Biochemist: The target is a DUF302 domain-containing protein from Ectobacillus funiculus: MQFHYTVISPYGTDETVHRLENALQNDGFGILWRFDVQDKLQEKGFTFTETLQVLEVCNLEETHRILSENMMAGYFLPCKIAIYTEREQVHIGMPKPTAFISTLDDNELKAFAESMERRLANAIDRTVRG

The starting antibody Fv, numbered sequentially along each chain, is: VH: EVQLQQSGPELVKPGASVKMSCKASGYTFTDDEMHWVKQKPGQGLEWIGYIYLDDGDTKYNEKFKGKATLTSDKSSSTAYMELSSLTSEDSAVYYCARDFNMDYWGQGTLVTVSA VL: DIVMTQSPATLSVTPGDRVSLSCRASQSIRRYLHWYRQKSHESPRLLIKYATELVSGIPSRFSGSGSGSDFTLSINSVEPEDVGVYYCQNIYSQPPTFGSGTKLEIK

Predicted structure:
Amino acid sequence: MQFHYTVISPYGTDETVHRLENALQNDGFGILWRFDVQDKLQEKGFTFTETLQVLEVCNLEETHRILSENMMAGYFLPCKIAIYTEREQVHIGMPKPTAFISTLDDNELKAFAESMERRLANAIDRTVRG
Amino acid sequence: EVQLQQSGPELVKPGASVKMSCKASGYTFTDDEMHWVKQKPGQGLEWIGYIYLDDGDTKYNEKFKGKATLTSDKSSSTAYMELSSLTSEDSAVYYCARDFNMDYWGQGTLVTVSA
Amino acid sequence: DIVMTQSPATLSVTPGDRVSLSCRASQSIRRYLHWYRQKSHESPRLLIKYATELVSGIPSRFSGSGSGSDFTLSINSVEPEDVGVYYCQNIYSQPPTFGSGTKLEIK
């Protein structure tokens, strides 16, 4: 079982991030935080030539609902999406919430994870589809 | 080669409506956004909205809600904009521009509203 | 709405000059800015994406710089065909607003 969903983007890093942000907003997700790992490493004097941006995303209404059911949802919220270069290709991907489904014994949390993964995967697909 | 061919100039009276077209060729019409932009004579550019050609979803500049209506026809690879309740303030060139980045523009449709 | 302010309104130059056109956003738009040129009686043409990315087919004498709220389009040796009006565009938020333009003229 593969723990991640990852695709190749035909766009540059900035455009890939911008397209993803719009797709997420259209599906009701907010971007809570973004982290430019290359910038941060270079600021601290490390050599790092690849790009890596990490977005933390959520839908606050749905987050409030699921946390009211089970606080352990906090272990995998907010959801993360990474955009990075490798071998001159731009990748966009996320860890799959359902990769933990066999370890969950809460049906509401499982249903939430399945819904979130499906919607985020669709946003990622729209980002690279053109 | 990508081409966007817009319908010809329109001379219309105040209070009327006009519907203009933007026919696309040289790329896959349904994989794209079609944007519309207004330019009054001797003035700058004003974004009207877009239609996402895959599912017909639209987004409008609030300024143009109720004024402009965007539609499309997949079978003819054509996007449309209708302007309603025309006034002299609607006299402008209207462009279509394709893609997320608005990288290709039509030649423009001149609308003149004259009493 | 994000207001895009361009300066100067008109710039008269001699061929071969290096020129810089300014664009300022009313709030940070990171690098989400495009530049266009509109020649007389033509539609706008996209020159630069995301503040610095030169579009394929645009001459290398064009370049863009800036981030946040202050942006510059540079032409390192102006040619007669560069005459036109240059617009910047916010693509950070809707509506994606345009600046008022800078008219580039040849003396």

Where do they meet?

Structural biologist: Mainly on a polar, helical surface carrying target D14, E15, H18, R19, E21, N22 and N26, beside the strand residue R34. All structures and binding effects here are computed, not measured, and may be mistaken.

Biochemist: What does heavy-chain D54→S / light-chain Y50→F do?

Structural biologist: D54 grazes target R129, while Y50 lies against target D14, E15 and H18, hydrogen-bonding to the histidine. Predicted binding is greatly reduced, with no reliable pose. Phenylalanine lacks the hydroxyl for that bond, though either substitution could be responsible.

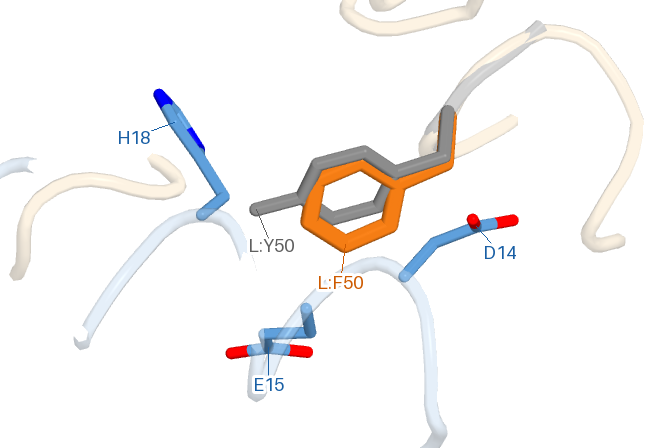
Light-chain Y50→F overlaid on the earlier pose, with the old side chain gray, the new orange, and target D14, E15 and H18 blue. Dashes in these pictures mark polar contacts in a single prediction; the text follows the consensus of the predictions, so the two can differ.

Biochemist: And heavy-chain D55→E / heavy-chain N101→L / light-chain Y32→F?

Structural biologist: D55 has no stable contact, N101 hydrogen-bonds to target E15, and Y32 rests on target H18 and E21, bonding to the latter. Predicted binding is sharply reduced. The antibody's placement becomes uncertain, perhaps because leucine and phenylalanine cannot hydrogen-bond to those glutamates.

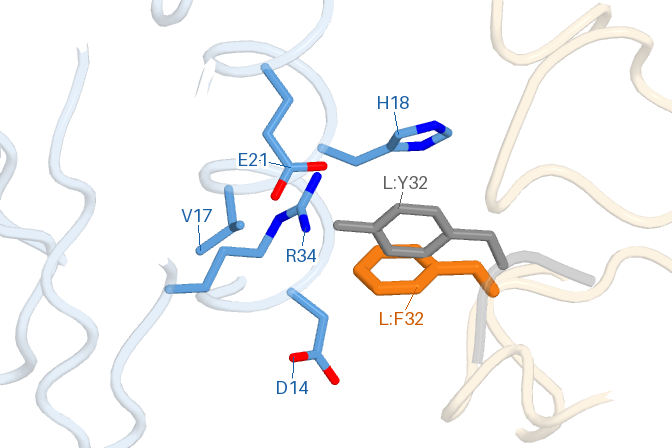
Light-chain Y32→F near target H18, E21 and R34.

Biochemist: What about heavy-chain D55→E / light-chain Y50→V?

Structural biologist: Again, D55 lacks a partner and Y50 covers target D14, E15 and H18. This greatly reduces predicted binding, leaving no dependable complex. Valine loses both ring and hydroxyl, a plausible but unisolated cause.

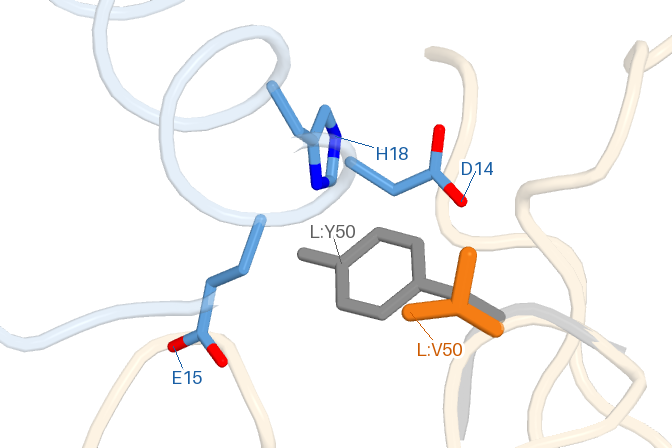
Light-chain Y50→V on the earlier pose, with target D14, E15 and H18.

Biochemist: And light-chain R30→W alone?

Structural biologist: R30 forms a salt bridge with target E21 and leans on target R34 despite their like charges. Predicted binding is much reduced, and the pose is unresolved. A bulky, neutral ring probably suits this charged spot poorly.

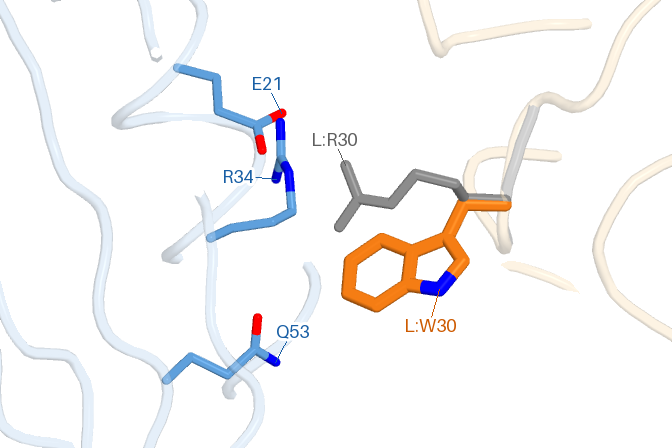
Light-chain R30→W on the earlier pose, with target E21, R34 and Q53.

Biochemist: How does light-chain I91→S fare?

Structural biologist: I91 touches target H18 and hydrogen-bonds to it through the backbone. Predicted binding is improved, making this the current lead. Serine keeps the bond but loses the packing, and light-chain E53 approaches the like-charged target E15. These contacts don't explain the gain.

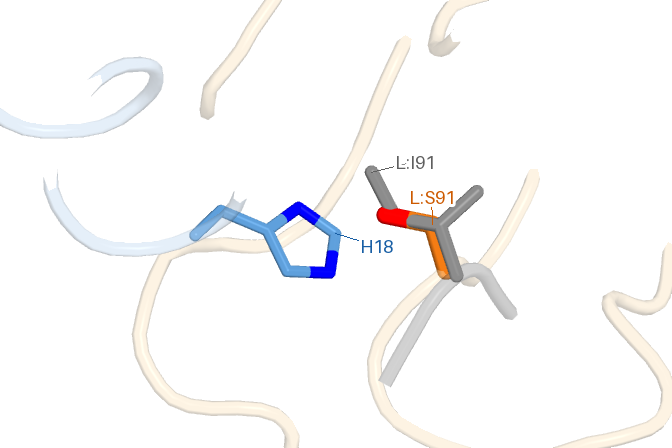
Light-chain I91→S beside target H18.

Biochemist: What about heavy-chain T30→P / E33→Y?

Structural biologist: Neither original residue holds the target steadily. Predicted binding is improved, and both substitutions carry forward. P30 brushes target Y11, R129 and G130, while Y33 hydrogen-bonds to target N22 and R126. Heavy-chain Y50 gains a bond to target N22, and heavy-chain Y52 settles against target R126 and G130. The broader interface probably helps, though neither substitution is isolated.

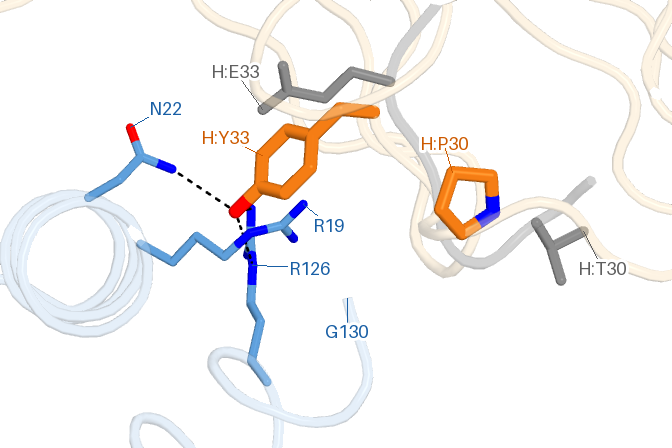
Heavy-chain T30→P / E33→Y with target R19, N22, R126 and G130.

Biochemist: And heavy-chain D32→S / heavy-chain D57→E / light-chain Y92→H?

Structural biologist: D32 skims target G130, D57 skims target N26 and R126, and Y92 has no lasting contact. Predicted binding is essentially unchanged, so the current lead stays. The longer E57 reaches against N26 and salt-bridges R126, but heavy-chain Y52 loses its packing against G130, possibly offsetting that.

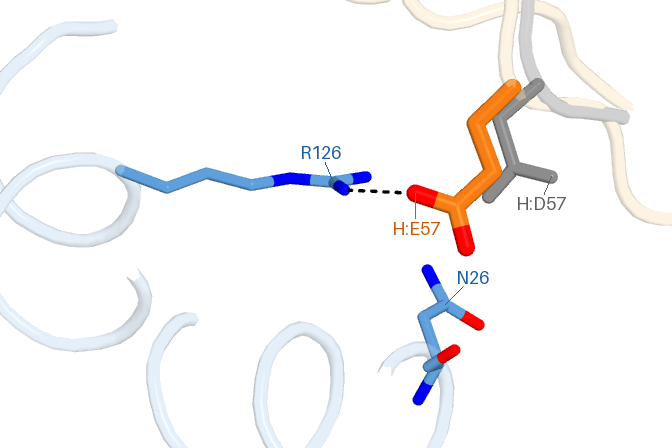
Heavy-chain D57→E with target N26 and R126.

Biochemist: What happens with heavy-chain Y33→R / Y50→L / D99→E?

Structural biologist: Y33 bonds to target N22 and R126, and Y50 to target N22 and N26. D99 pairs with target R19, near target E15. Predicted binding is reduced. Both tyrosines' bonds vanish, R33 sits near the positive R19, and E99 only grazes it. Heavy-chain K59 and N101 lose bonds too, suggesting a disrupted polar network.

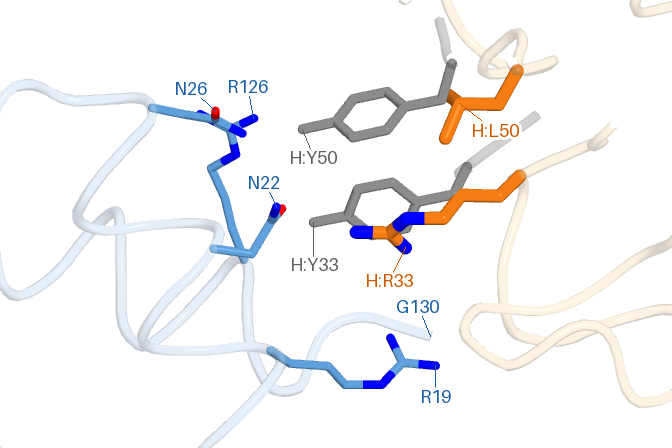
Heavy-chain Y33→R / Y50→L with target R19, N22, N26 and R126.

Biochemist: And heavy-chain F100→Y / heavy-chain N101→G / light-chain R31→K?

Structural biologist: F100 nestles against target H18, R19 and N22, N101 bonds to target E15, and R31 salt-bridges target D14, D36 and D39. Predicted binding is greatly reduced, with no trustworthy pose. Glycine's missing amide, lysine's shorter reach or tyrosine's added hydroxyl could each contribute.

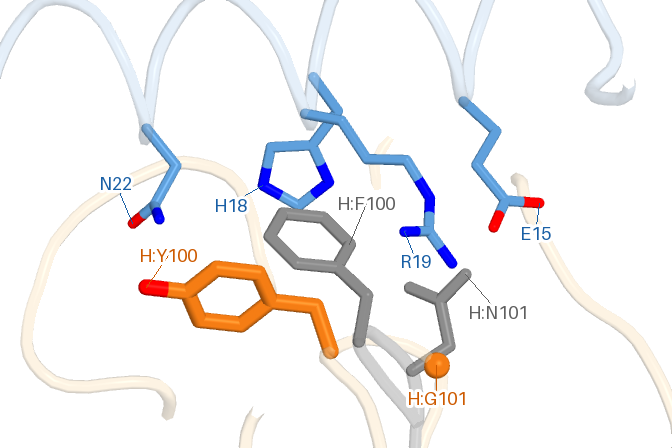
Heavy-chain F100→Y / N101→G on the earlier pose, with target E15, H18, R19 and N22.

Biochemist: How about heavy-chain D32→Q / heavy-chain D99→E / light-chain Y50→K?

Structural biologist: D32 brushes target G130, D99 pairs with target R19, and Y50 covers target D14, E15 and H18. The variant has strongly reduced predicted binding and no settled placement. Lysine complements the nearby acids but may be a poor replacement for the ring, and the other substitutions may also hurt.

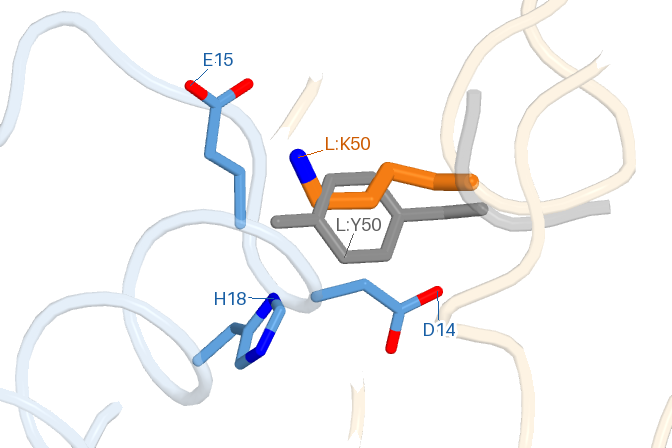
Light-chain Y50→K on the earlier pose, with target D14, E15 and H18.

Biochemist: And heavy-chain D32→S alone?

Structural biologist: D32 just reaches target G130. Predicted binding is about unchanged, and the current lead stands. Serine keeps that light touch, suggesting the charge matters little. Heavy-chain Y50 gains packing against target N22 and heavy-chain K59 bonds to target Q25, while heavy-chain Y52 loses its G130 packing.

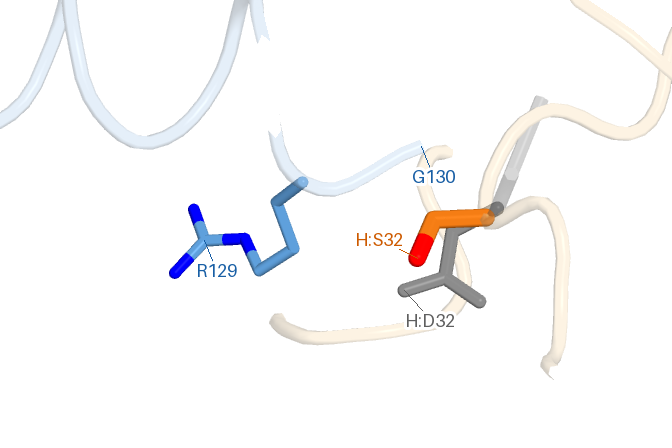
Heavy-chain D32→S near target R129 and G130.

Biochemist: What of heavy-chain Y50→F / light-chain R31→L / light-chain Y32→D?

Structural biologist: This Y50 bonds to target N22 and N26, R31 pairs with the target aspartates, and Y32 contacts target H18 and E21. Predicted binding is severely reduced, without a reliable pose. Lost polar bonds and a new acid beside E21 are plausible causes.

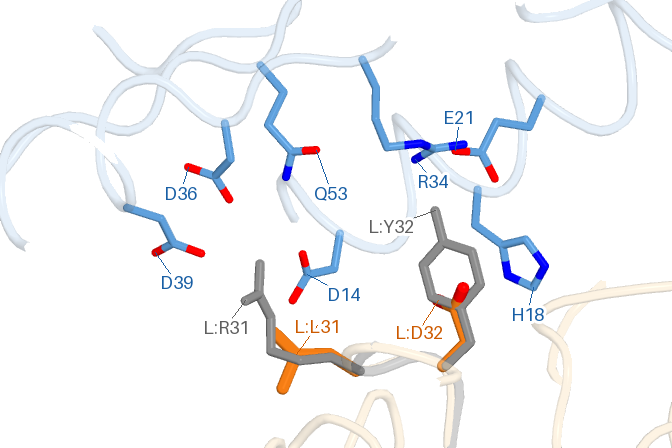
Light-chain R31→L / Y32→D on the earlier pose, with target D14, H18, E21, D36 and D39.

Biochemist: And heavy-chain F29→S / D32→S / D57→E?

Structural biologist: F29 has no stable contact, D32 grazes target G130, and D57 grazes target N26 and R126. With predicted binding improved, this becomes the current lead. E57 lies against N26, hydrogen-bonds to it and salt-bridges R126, while heavy-chain D99 loses its bridge to target R19. S32 and E57 brought no gain alongside light-chain Y92→H, so S29, though without a partner, may help by reshaping its loop.

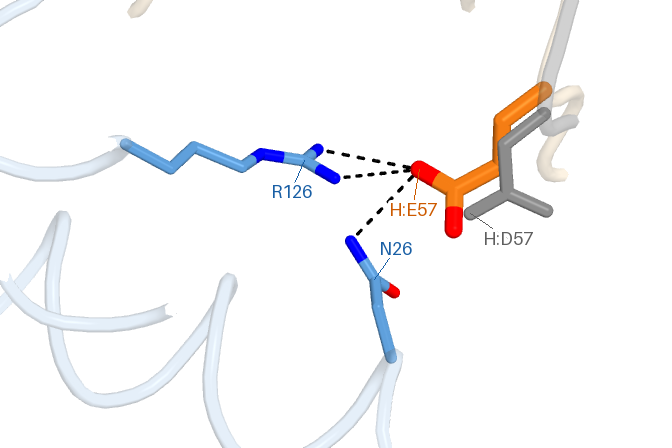
Heavy-chain D57→E beside target N26 and R126.

Biochemist: What about heavy-chain Y50→I / heavy-chain D54→S / light-chain R31→S?

Structural biologist: Y50 bonds to target N22 and N26, D54 skims target R129, and R31 bridges to target D14. Predicted binding is greatly reduced. No convincing pose emerges, possibly because isoleucine cannot make those bonds and S31 carries no charge.

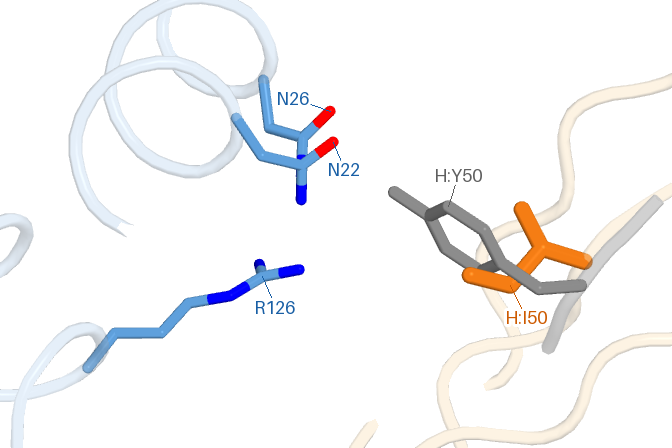
Heavy-chain Y50→I on the earlier pose, with target N22, N26 and R126.

Biochemist: And heavy-chain Y52→L / light-chain R30→S?

Structural biologist: Y52 rests on target R126 and G130, bonding to the glycine's backbone, and R30 rests on target R34. Predicted binding is sharply reduced. L52 only brushes R126, and S30 only brushes R34. Heavy-chain Y33 loses its R126 bond, and heavy-chain E57 its packing against target N26. Heavy-chain D54 and D55 gain salt bridges to R126, and light-chain Y32 bonds to R34, but these apparently cannot replace the close fit.

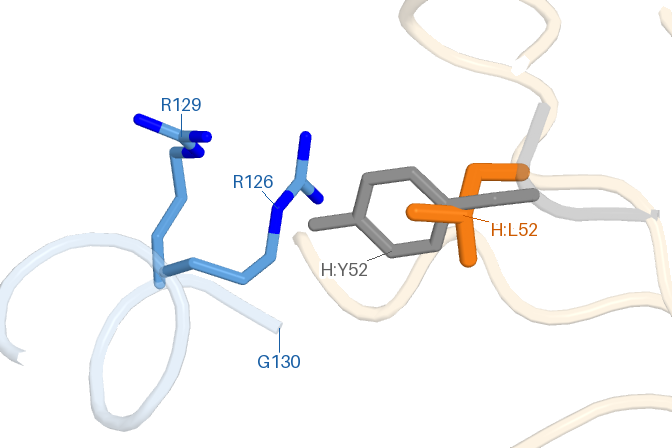
Heavy-chain Y52→L with target R126, R129 and G130.

Biochemist: How does heavy-chain D99→G / light-chain L33→F / light-chain P96→L fare?

Structural biologist: None of these residues steadily touches the target in the current lead. Predicted binding is improved, and all three substitutions are kept. The replacements make no lasting contacts either, so the gain is unexplained, perhaps reflecting loop shape.

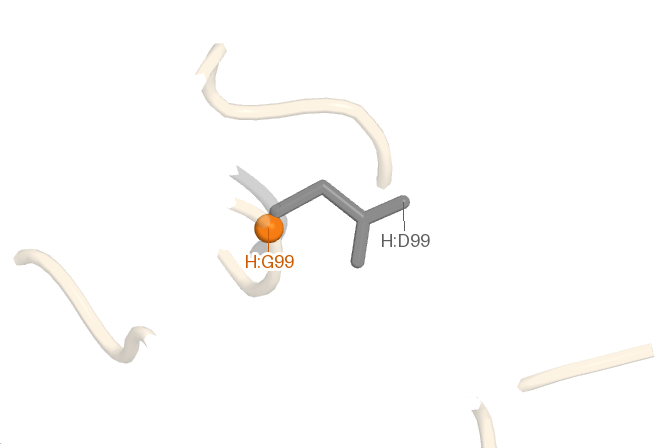
Heavy-chain D99→G, with no target residue close enough to draw.

Biochemist: And heavy-chain P30→T / S32→R / D54→G?

Structural biologist: P30 brushes target R129 and G130, S32 shares a backbone hydrogen bond with G130, and D54 grazes R129. Predicted binding is greatly reduced and the pose uncertain. Adding positive charge and removing an acid near target arginines may be unfavorable.

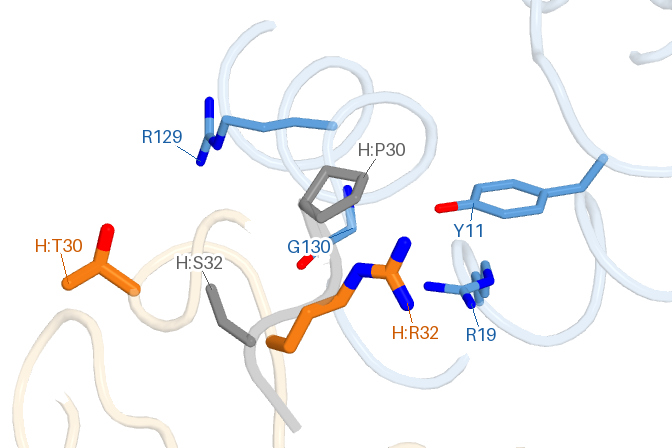
Heavy-chain P30→T / S32→R on the earlier pose, with target Y11, R19, R129 and G130.

Biochemist: Which design is best overall?

Structural biologist: The one with heavy-chain F29→S / T30→P / D32→S / E33→Y / D57→E / D99→G and light-chain L33→F / I91→S / P96→L, whose predicted binding is greatly improved over the start: VH: EVQLQQSGPELVKPGASVKMSCKASGYTSPDSYMHWVKQKPGQGLEWIGYIYLDDGETKYNEKFKGKATLTSDKSSSTAYMELSSLTSEDSAVYYCARGFNMDYWGQGTLVTVSA VL: DIVMTQSPATLSVTPGDRVSLSCRASQSIRRYFHWYRQKSHESPRLLIKYATELVSGIPSRFSGSGSGSDFTLSINSVEPEDVGVYYCQNSYSQPLTFGSGTKLEIK

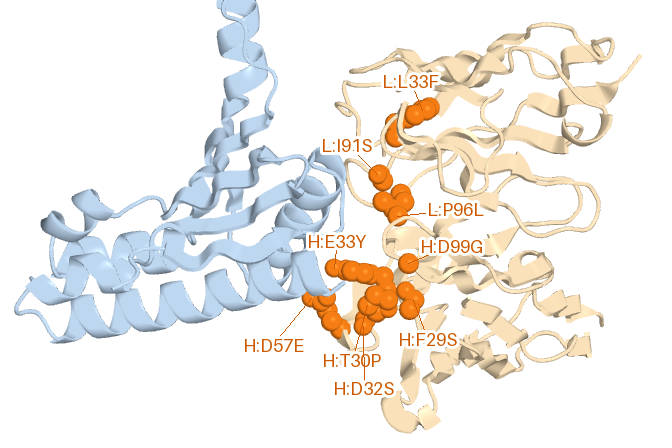
The final complex, with the target pale blue, the binder pale orange and the substituted side chains as orange spheres.

Biochemist: So what does this target want?

Structural biologist: The predictions favor aromatic residues around target H18: heavy-chain F100 and light-chain Y32 and Y50, with a small serine at light-chain 91. They favor hydrogen-bonding tyrosines at heavy-chain 33 and 50 around target N22, heavy-chain Y52 against target R126 and G130, and heavy-chain E57 and K59 reaching target N26. Charges are largely complementary: light-chain R31 and K49 meet target D14 and E15, heavy-chain N101 adds a bond to E15, and heavy-chain D31 and E57 meet target R19 and R126.

They disfavor tryptophan at light-chain 30 and, less certainly because those substitutions come in groups, stripping interface tyrosines of rings or hydroxyls, or adding positive residues at heavy-chain 32 and 33.